# A nanobody against an HTH marR-type domain-containing protein

The target was an HTH marR-type domain-containing protein from Liquorilactobacillus.

Target sequence: MVDLKKAYYSLYDKIMAEQLKQESALKIPFENITPNDEFYLDILYRHKGITLSEFASLAKVTKPGATHIITRFEKLGAVYRTQSSTDKRVYHLELNSALITYYQKSYQIFDDIFRKMELCLKPDEVSFLIDLFKKMEGVL

Starting nanobody, numbered sequentially rather than by an antibody scheme: QVQLQESGGGLVQAGGSLRLSCAASGSLTSNPPMGWYRQAPGKQREFVAISQPGKDFYAGSVKGRFTISRDNAKNTVYLQMNSLEPEDTAVYYCNVVNDFKQYWGQGTQVTVSA

Here is the predicted structure of the unmutated complex.
Amino acid sequence: MVDLKKAYYSLYDKIMAEQLKQESALKIPFENITPNDEFYLDILYRHKGITLSEFASLAKVTKPGATHIITRFEKLGAVYRTQSSTDKRVYHLELNSALITYYQKSYQIFDDIFRKMELCLKPDEVSFLIDLFKKMEGVL
Amino acid sequence: QVQLQESGGGLVQAGGSLRLSCAASGSLTSNPPMGWYRQAPGKQREFVAISQPGKDFYAGSVKGRFTISRDNAKNTVYLQMNSLEPEDTAVYYCNVVNDFKQYWGQGTQVTVSA
């Protein structure tokens, strides 16, 4: 008897295991980066060129808290400030390029896993699977 | 594996200049970020300057006085340090981030006397 729930968990577990395997080969290129630090750096990656005030809002920290976080990253060489060309009082936050590459590859891992799975399917099987996903999404 | 060799440190009077060099050898990716950090006695190592694709960056305390430059053909980064102050006294370390790993030189002492 075919069990959709069991098949889903089997595929899900394999996708997660592959993602963790590939992510473990990809190391953040700075020492002593905590999980909270990775959260903050990820915000800076996803929201390029934001100000300190915008970072504080997105990270849901106070402005003094944001200053502390960013100053520590500046001393590590992970984050830099760039003065706005139109307003000298405004500074934009930028990442070390190795961090940009790290996050680009980290986000690409999920895409690569799905590309690999699609290669074992015929084009009409991929189209059919997409239609099934949409159908299931419609009842949630 | 990457090896870094610094040179150019020394003793200089306040207001003077020094030029640091760092040559990288080994298996380097294309145009990795390379730069300089420093560590004063009793303090943590801190960022000074970096050369990376698109733009160079400086710590606020050295902006306008220090200039980083790079010879990609030689995998060498330079730090021109002008208007040196006693507060610039530190061991200066070359850094490269290559293939998701930081590499450090042995450091070169810069001492700025009053």

All structures and binding effects were computed rather than measured, so however plausible, they remain predictions.

## The CDR loops and the target surface around Ser97

In the predictions, F100L appeared to be neutral for binding, and the starting design remained the baseline. In the binder's CDR3, Phe100 had rested against target Leu26, Thr101, Tyr102 and Lys105. Leucine kept the helix contacts and exchanged Leu26 for Pro29, while binder Gln102 lost target Phe30. The aromatic ring seemed dispensable.

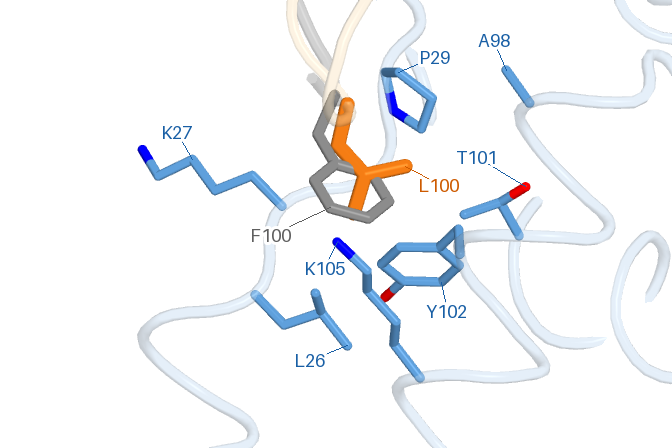
F100L near target Leu26, Pro29, Thr101, Tyr102 and Lys105, with the old side chain gray, the new one orange and target residues blue. Dashes in these pictures mark polar contacts in a single prediction; a bond that most other predictions lack is treated as absent in the text.

For this binder, Q52E was predicted to hinder binding. Gln52, in CDR2, had hydrogen-bonded to the backbone of target Leu95 and Ser97 and lain against Asn96 and Ser97. The mutant could not be placed reliably on the target, leaving no new contacts to explain the loss.

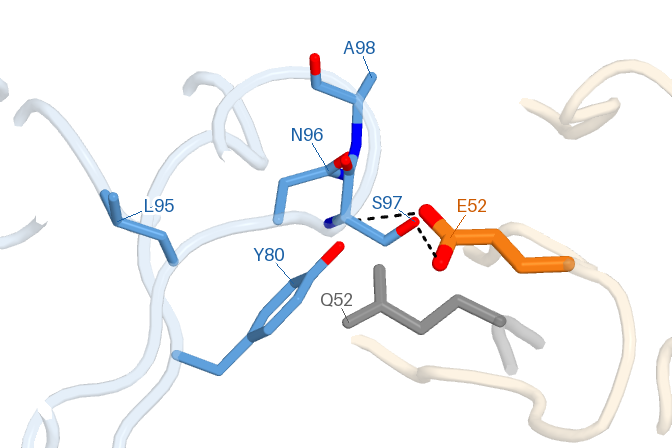
Q52E beside target Tyr80, Leu95, Asn96 and Ser97.

Carrying P33Y, the binder fell below the baseline in predicted binding. Pro33, in CDR1, had only grazed target Asn96, Ser97 and Ala98, and the mutant gave no trustworthy bound arrangement. Tyrosine may have been too bulky, or the loop may have needed proline's rigidity.

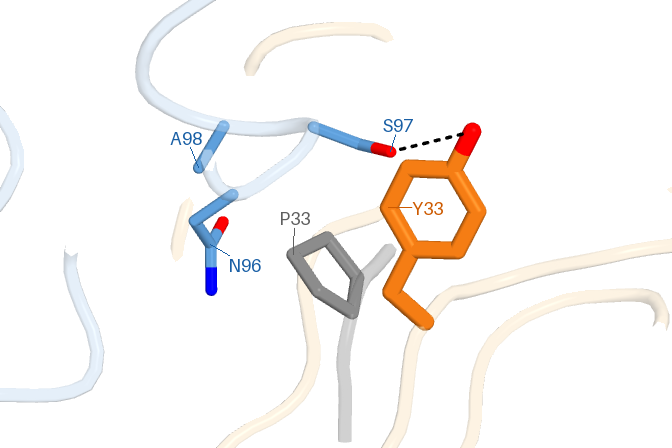
P33Y beside target Asn96, Ser97 and Ala98.

By the calculations, V97F appeared to boost binding greatly, and this mutant became the baseline. The binder's Val97, in CDR3, had touched target Pro29 and Ala98. Phenylalanine kept these and also reached Phe30 and Asn96, although framework Tyr37 lost target Gly77. The larger ring probably filled space that valine had left open between these stretches of the target.

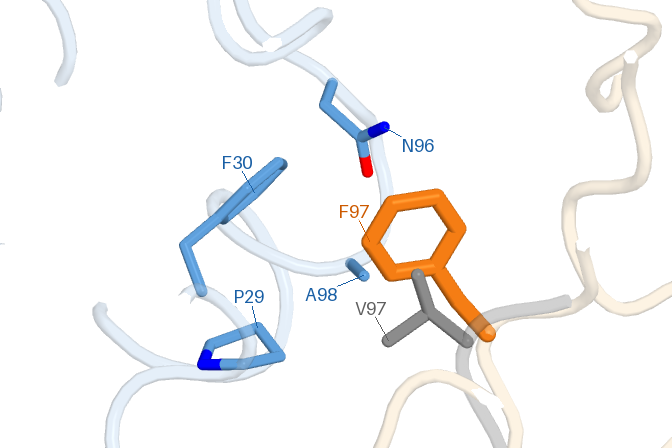
V97F among target Pro29, Phe30, Asn96 and Ala98.

For the binder with Phe97, F100L helped predicted binding and joined the baseline. Leucine gave up target Leu26 but stayed against Thr101, Tyr102 and Lys105, which did not by itself explain a gain. Since the same substitution had been neutral alongside Val97, the smaller side chain may have suited a CDR3 that now held another large ring.

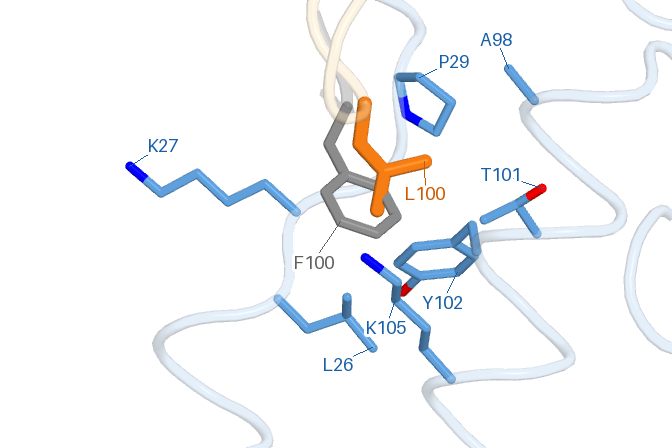
F100L near target Leu26, Thr101, Tyr102 and Lys105.

With Q52E added, the binder improved on the baseline in modelled binding, and the substitution was kept. In this background, Gln52 had engaged only target Ser97. Glutamate preserved the hydrogen bonds to that residue's side chain and backbone, and added a hydrogen bond and close contact with target Tyr80. Elsewhere, binder Gln102 regained target Phe30, and binder Phe97 lost Pro29.

A carboxylate readily accepts hydrogen bonds from tyrosine and serine hydroxyls, which plausibly explained the gain. Because Q52E had been unfavorable in the starting design, that advantage seemed to depend on the altered CDR3.

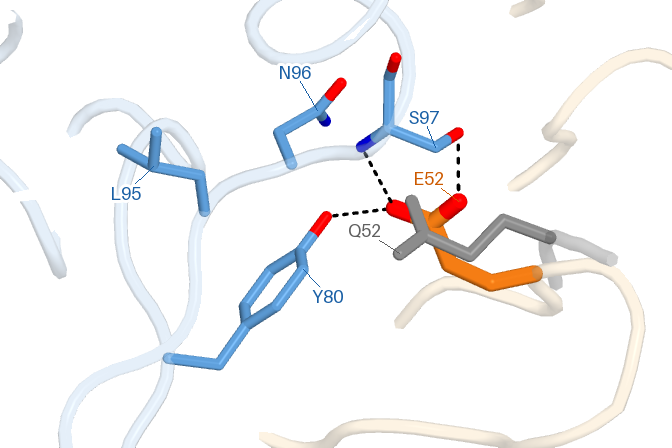
Q52E with target Tyr80, Leu95, Asn96 and Ser97.

## Contacts around target Phe30, Tyr80 and Ser97

As modelled, F97M appeared to compromise binding, so the baseline stayed V97F/F100L/Q52E. Methionine retained target Phe30 and Ala98 and picked up Pro29, but lost Asn96. Binder Glu52 also stopped resting against target Tyr80. A flexible chain, though hydrophobic, probably filled this site less well than a rigid, flat ring.

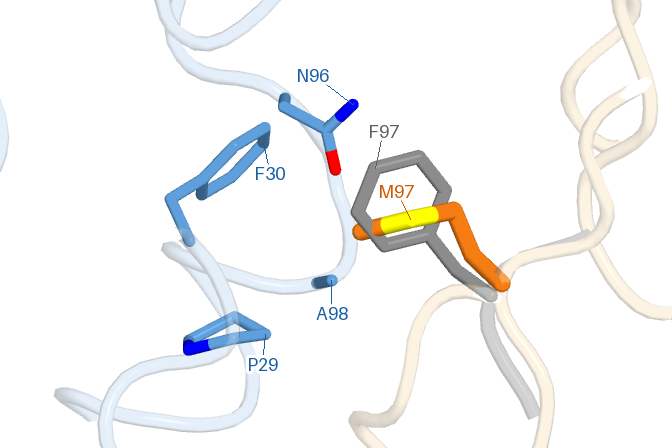
F97M among target Pro29, Phe30, Asn96 and Ala98.

For this binder, I50R was expected to hinder binding severely. Ile50, in CDR2, had leaned on target Tyr80. Arginine maintained that contact and added hydrogen bonds to Tyr80 and Asn96, but binder Glu52 lost its hold on Tyr80 and its close fit against Ser97. The new bonds apparently did not repay the cost of disturbing a neighbor and bringing a charge into the interface.

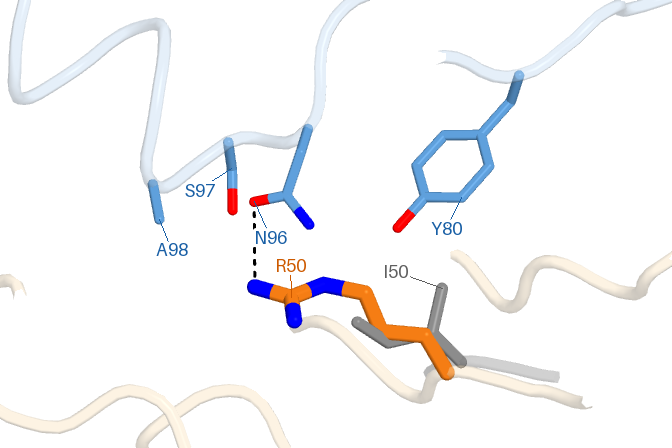
I50R near target Tyr80, Asn96 and Ser97.

Carrying P33H, the binder was strongly impaired in predicted binding relative to the baseline. Where proline had just brushed target Ser97, histidine pressed against it and formed a hydrogen bond. Meanwhile, binder Glu52 lost its snug contacts with target Tyr80 and Ser97, and Gln102 lost target Phe30. As with tyrosine here, crowding or a change in loop shape was a reasonable inference.

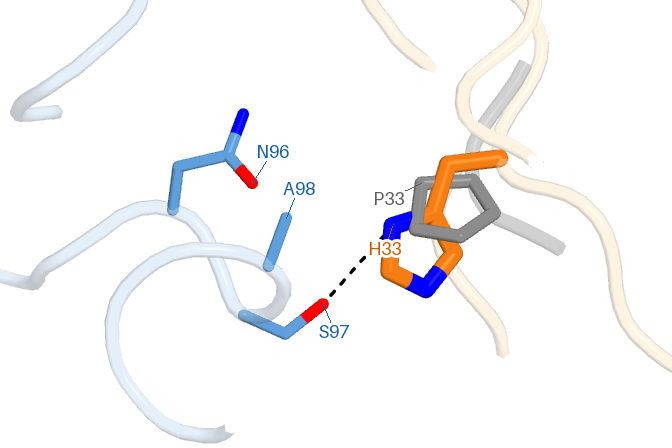
P33H beside target Asn96, Ser97 and Ala98.

In the calculations, F57G appeared to weaken binding. Phe57, in CDR2, had covered target Tyr80 and Glu94, both on strands, whereas glycine scarcely reached Tyr80. Framework Phe47 also lost Tyr80, and binder Gln102 lost Phe30. New contacts from binder Lys55 to target Tyr80 and from binder Phe97 to Pro29 seemingly could not replace the missing ring.

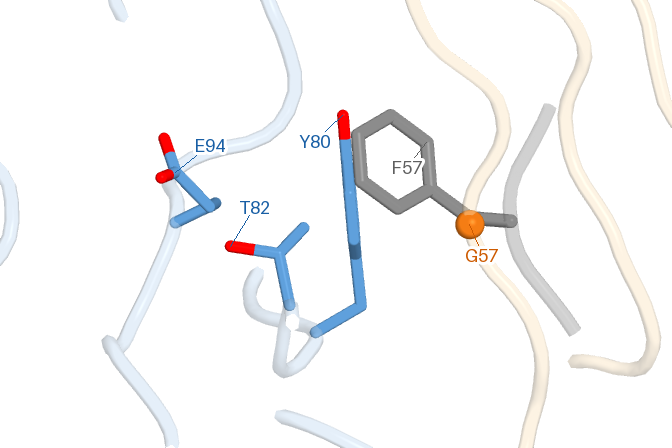
F57G near target Tyr80, Thr82 and Glu94.

For this binder, E52G sharply hindered predicted binding. Glycine removed the side chain that had hydrogen-bonded to target Tyr80 and Ser97, and no dependable bound structure emerged. This suggested that Glu52 acted as a polar anchor, though glycine may also have loosened CDR2.

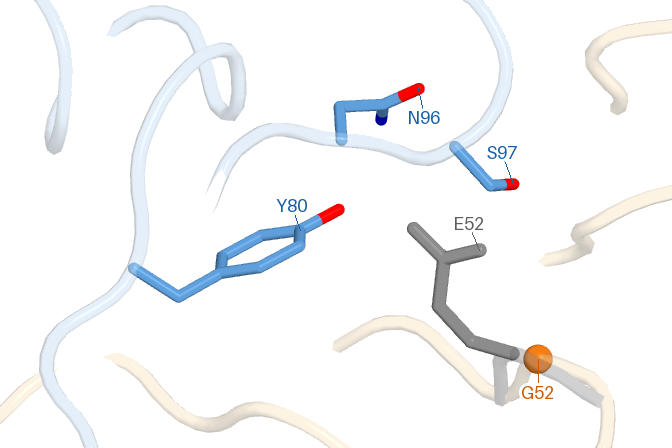
E52G, with the mutant laid onto the earlier design's pose, beside target Tyr80, Asn96 and Ser97.

With F97N, the binder dropped far below the baseline in computed binding. Phenylalanine had contacted target Phe30, Asn96 and Ala98, while the asparagine mutant's position on the target was uncertain. A short polar amide was probably a poor match for the nonpolar surfaces of Phe30 and Ala98.

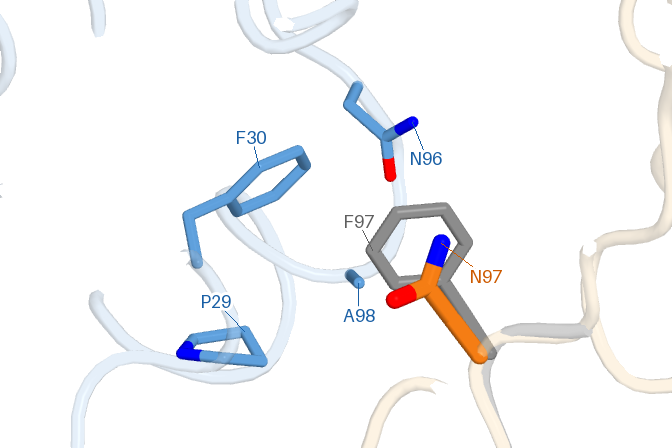
F97N with target Pro29, Phe30, Asn96 and Ala98.

According to the predictions, I50L appeared to compromise binding badly. Leucine still met target Tyr80, but binder Glu52 lost its hydrogen bond and contact with that residue, and binder Phe57 lost target Glu94. Leucine and isoleucine differ only in branching, so the shape of Ile50 probably helped to position its neighbors.

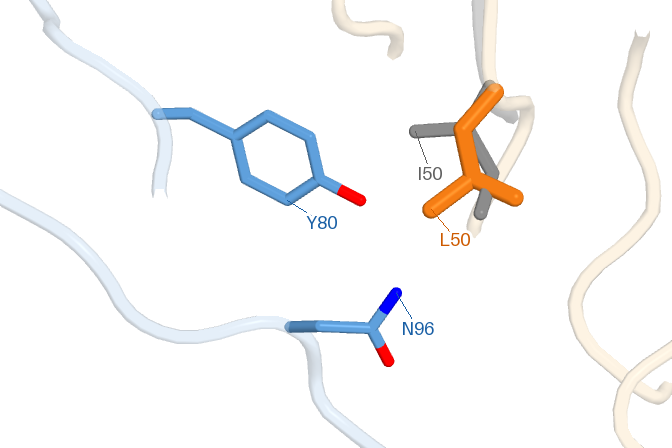
I50L beside target Tyr80 and Asn96.

## The CDR3 patch and the Tyr80 strand

For this binder, L100G was predicted to hinder binding greatly. In the current baseline, Leu100 lay along the target helix at Ala98, Thr101 and Tyr102. Glycine lost these contacts and only skimmed target Lys27 and Pro29. The position could do without a ring, but it seemed to need a substantial hydrophobic side chain.

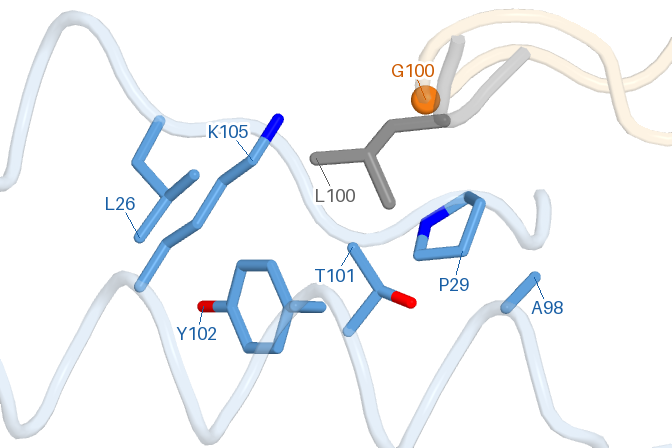
L100G near target Pro29, Ala98, Thr101 and Tyr102.

Carrying F97L, the binder was weaker than the baseline in modelled binding. Leucine held only target Ala98, giving up Phe30 and Asn96. Together with the valine and methionine results, this suggested that the site rewarded the reach and shape of phenylalanine as well as its hydrophobicity.

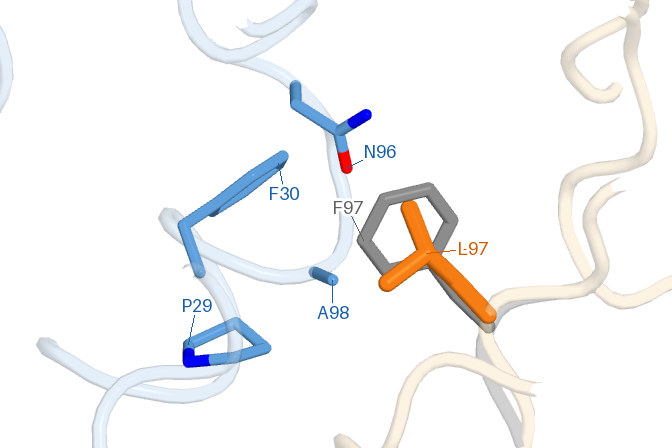
F97L among target Pro29, Phe30, Asn96 and Ala98.

As computed, I50Y appeared to damage binding severely. Tyrosine touched target Tyr80 as isoleucine had, while binder Phe97 gained target Pro29 and Gln102 lost target Phe30. These small shifts did not explain so large a decline, although the result again fitted a strict shape requirement at position 50.

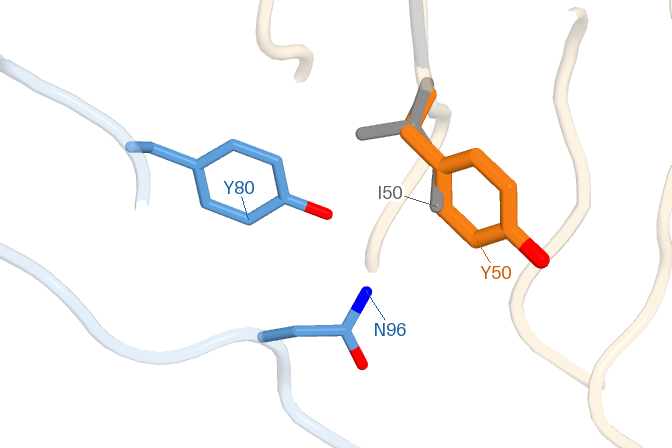
I50Y beside target Tyr80 and Asn96.

For this binder, Q102G greatly reduced predicted binding. Gln102, in CDR3, had rested on target Phe30, and glycine made no lasting contact with the target. Binder Phe97 also traded target Asn96 for Pro29. The glutamine may have both covered Phe30 and helped CDR3 hold its shape.

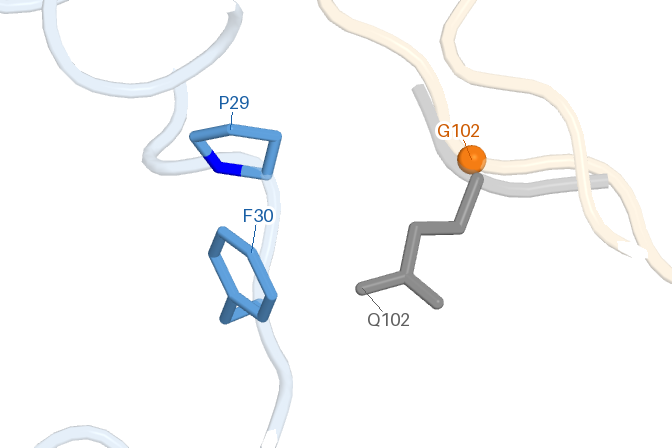
Q102G near target Pro29 and Phe30.

## The interface as a whole

The best design carried Q52E/V97F/F100L. It was predicted to bind far better than the starting nanobody, with moderate confidence in the modelled interface.

Final sequence: QVQLQESGGGLVQAGGSLRLSCAASGSLTSNPPMGWYRQAPGKQREFVAISEPGKDFYAGSVKGRFTISRDNAKNTVYLQMNSLEPEDTAVYYCNVFNDLKQYWGQGTQVTVSA

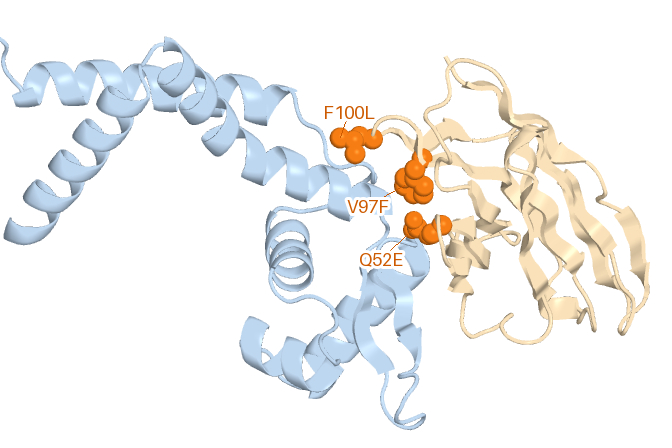
The final complex, with the target pale blue, the binder pale orange and the side chains changed by Q52E/V97F/F100L shown as orange spheres.

In CDR3, the predictions favored an aromatic ring at binder position 97, against target Phe30, Asn96 and Ala98. With that ring present, they preferred a medium-sized hydrophobic leucine at 100 along the target helix, and glutamine over glycine at 102 beside Phe30.

Around target Tyr80, they favored beta-branched isoleucine at binder position 50 and keeping the ring of Phe57. Once CDR3 had changed, they also favored glutamate at 52, accepting hydrogen bonds from target Tyr80 and Ser97. Framework Tyr37 and Phe47 hydrogen-bonded to the backbone of target Leu76 and Lys75, respectively, but were never varied.

The predictions argued against bulky rings in place of binder Pro33, against arginine, leucine or tyrosine at 50, against aliphatic or small polar side chains at 97, and against trimming contact residues to glycine. They favored side chains that fitted together, and gave no net reward for an extra hydrogen bond when neighboring residues lost their hold on target Tyr80 and Ser97.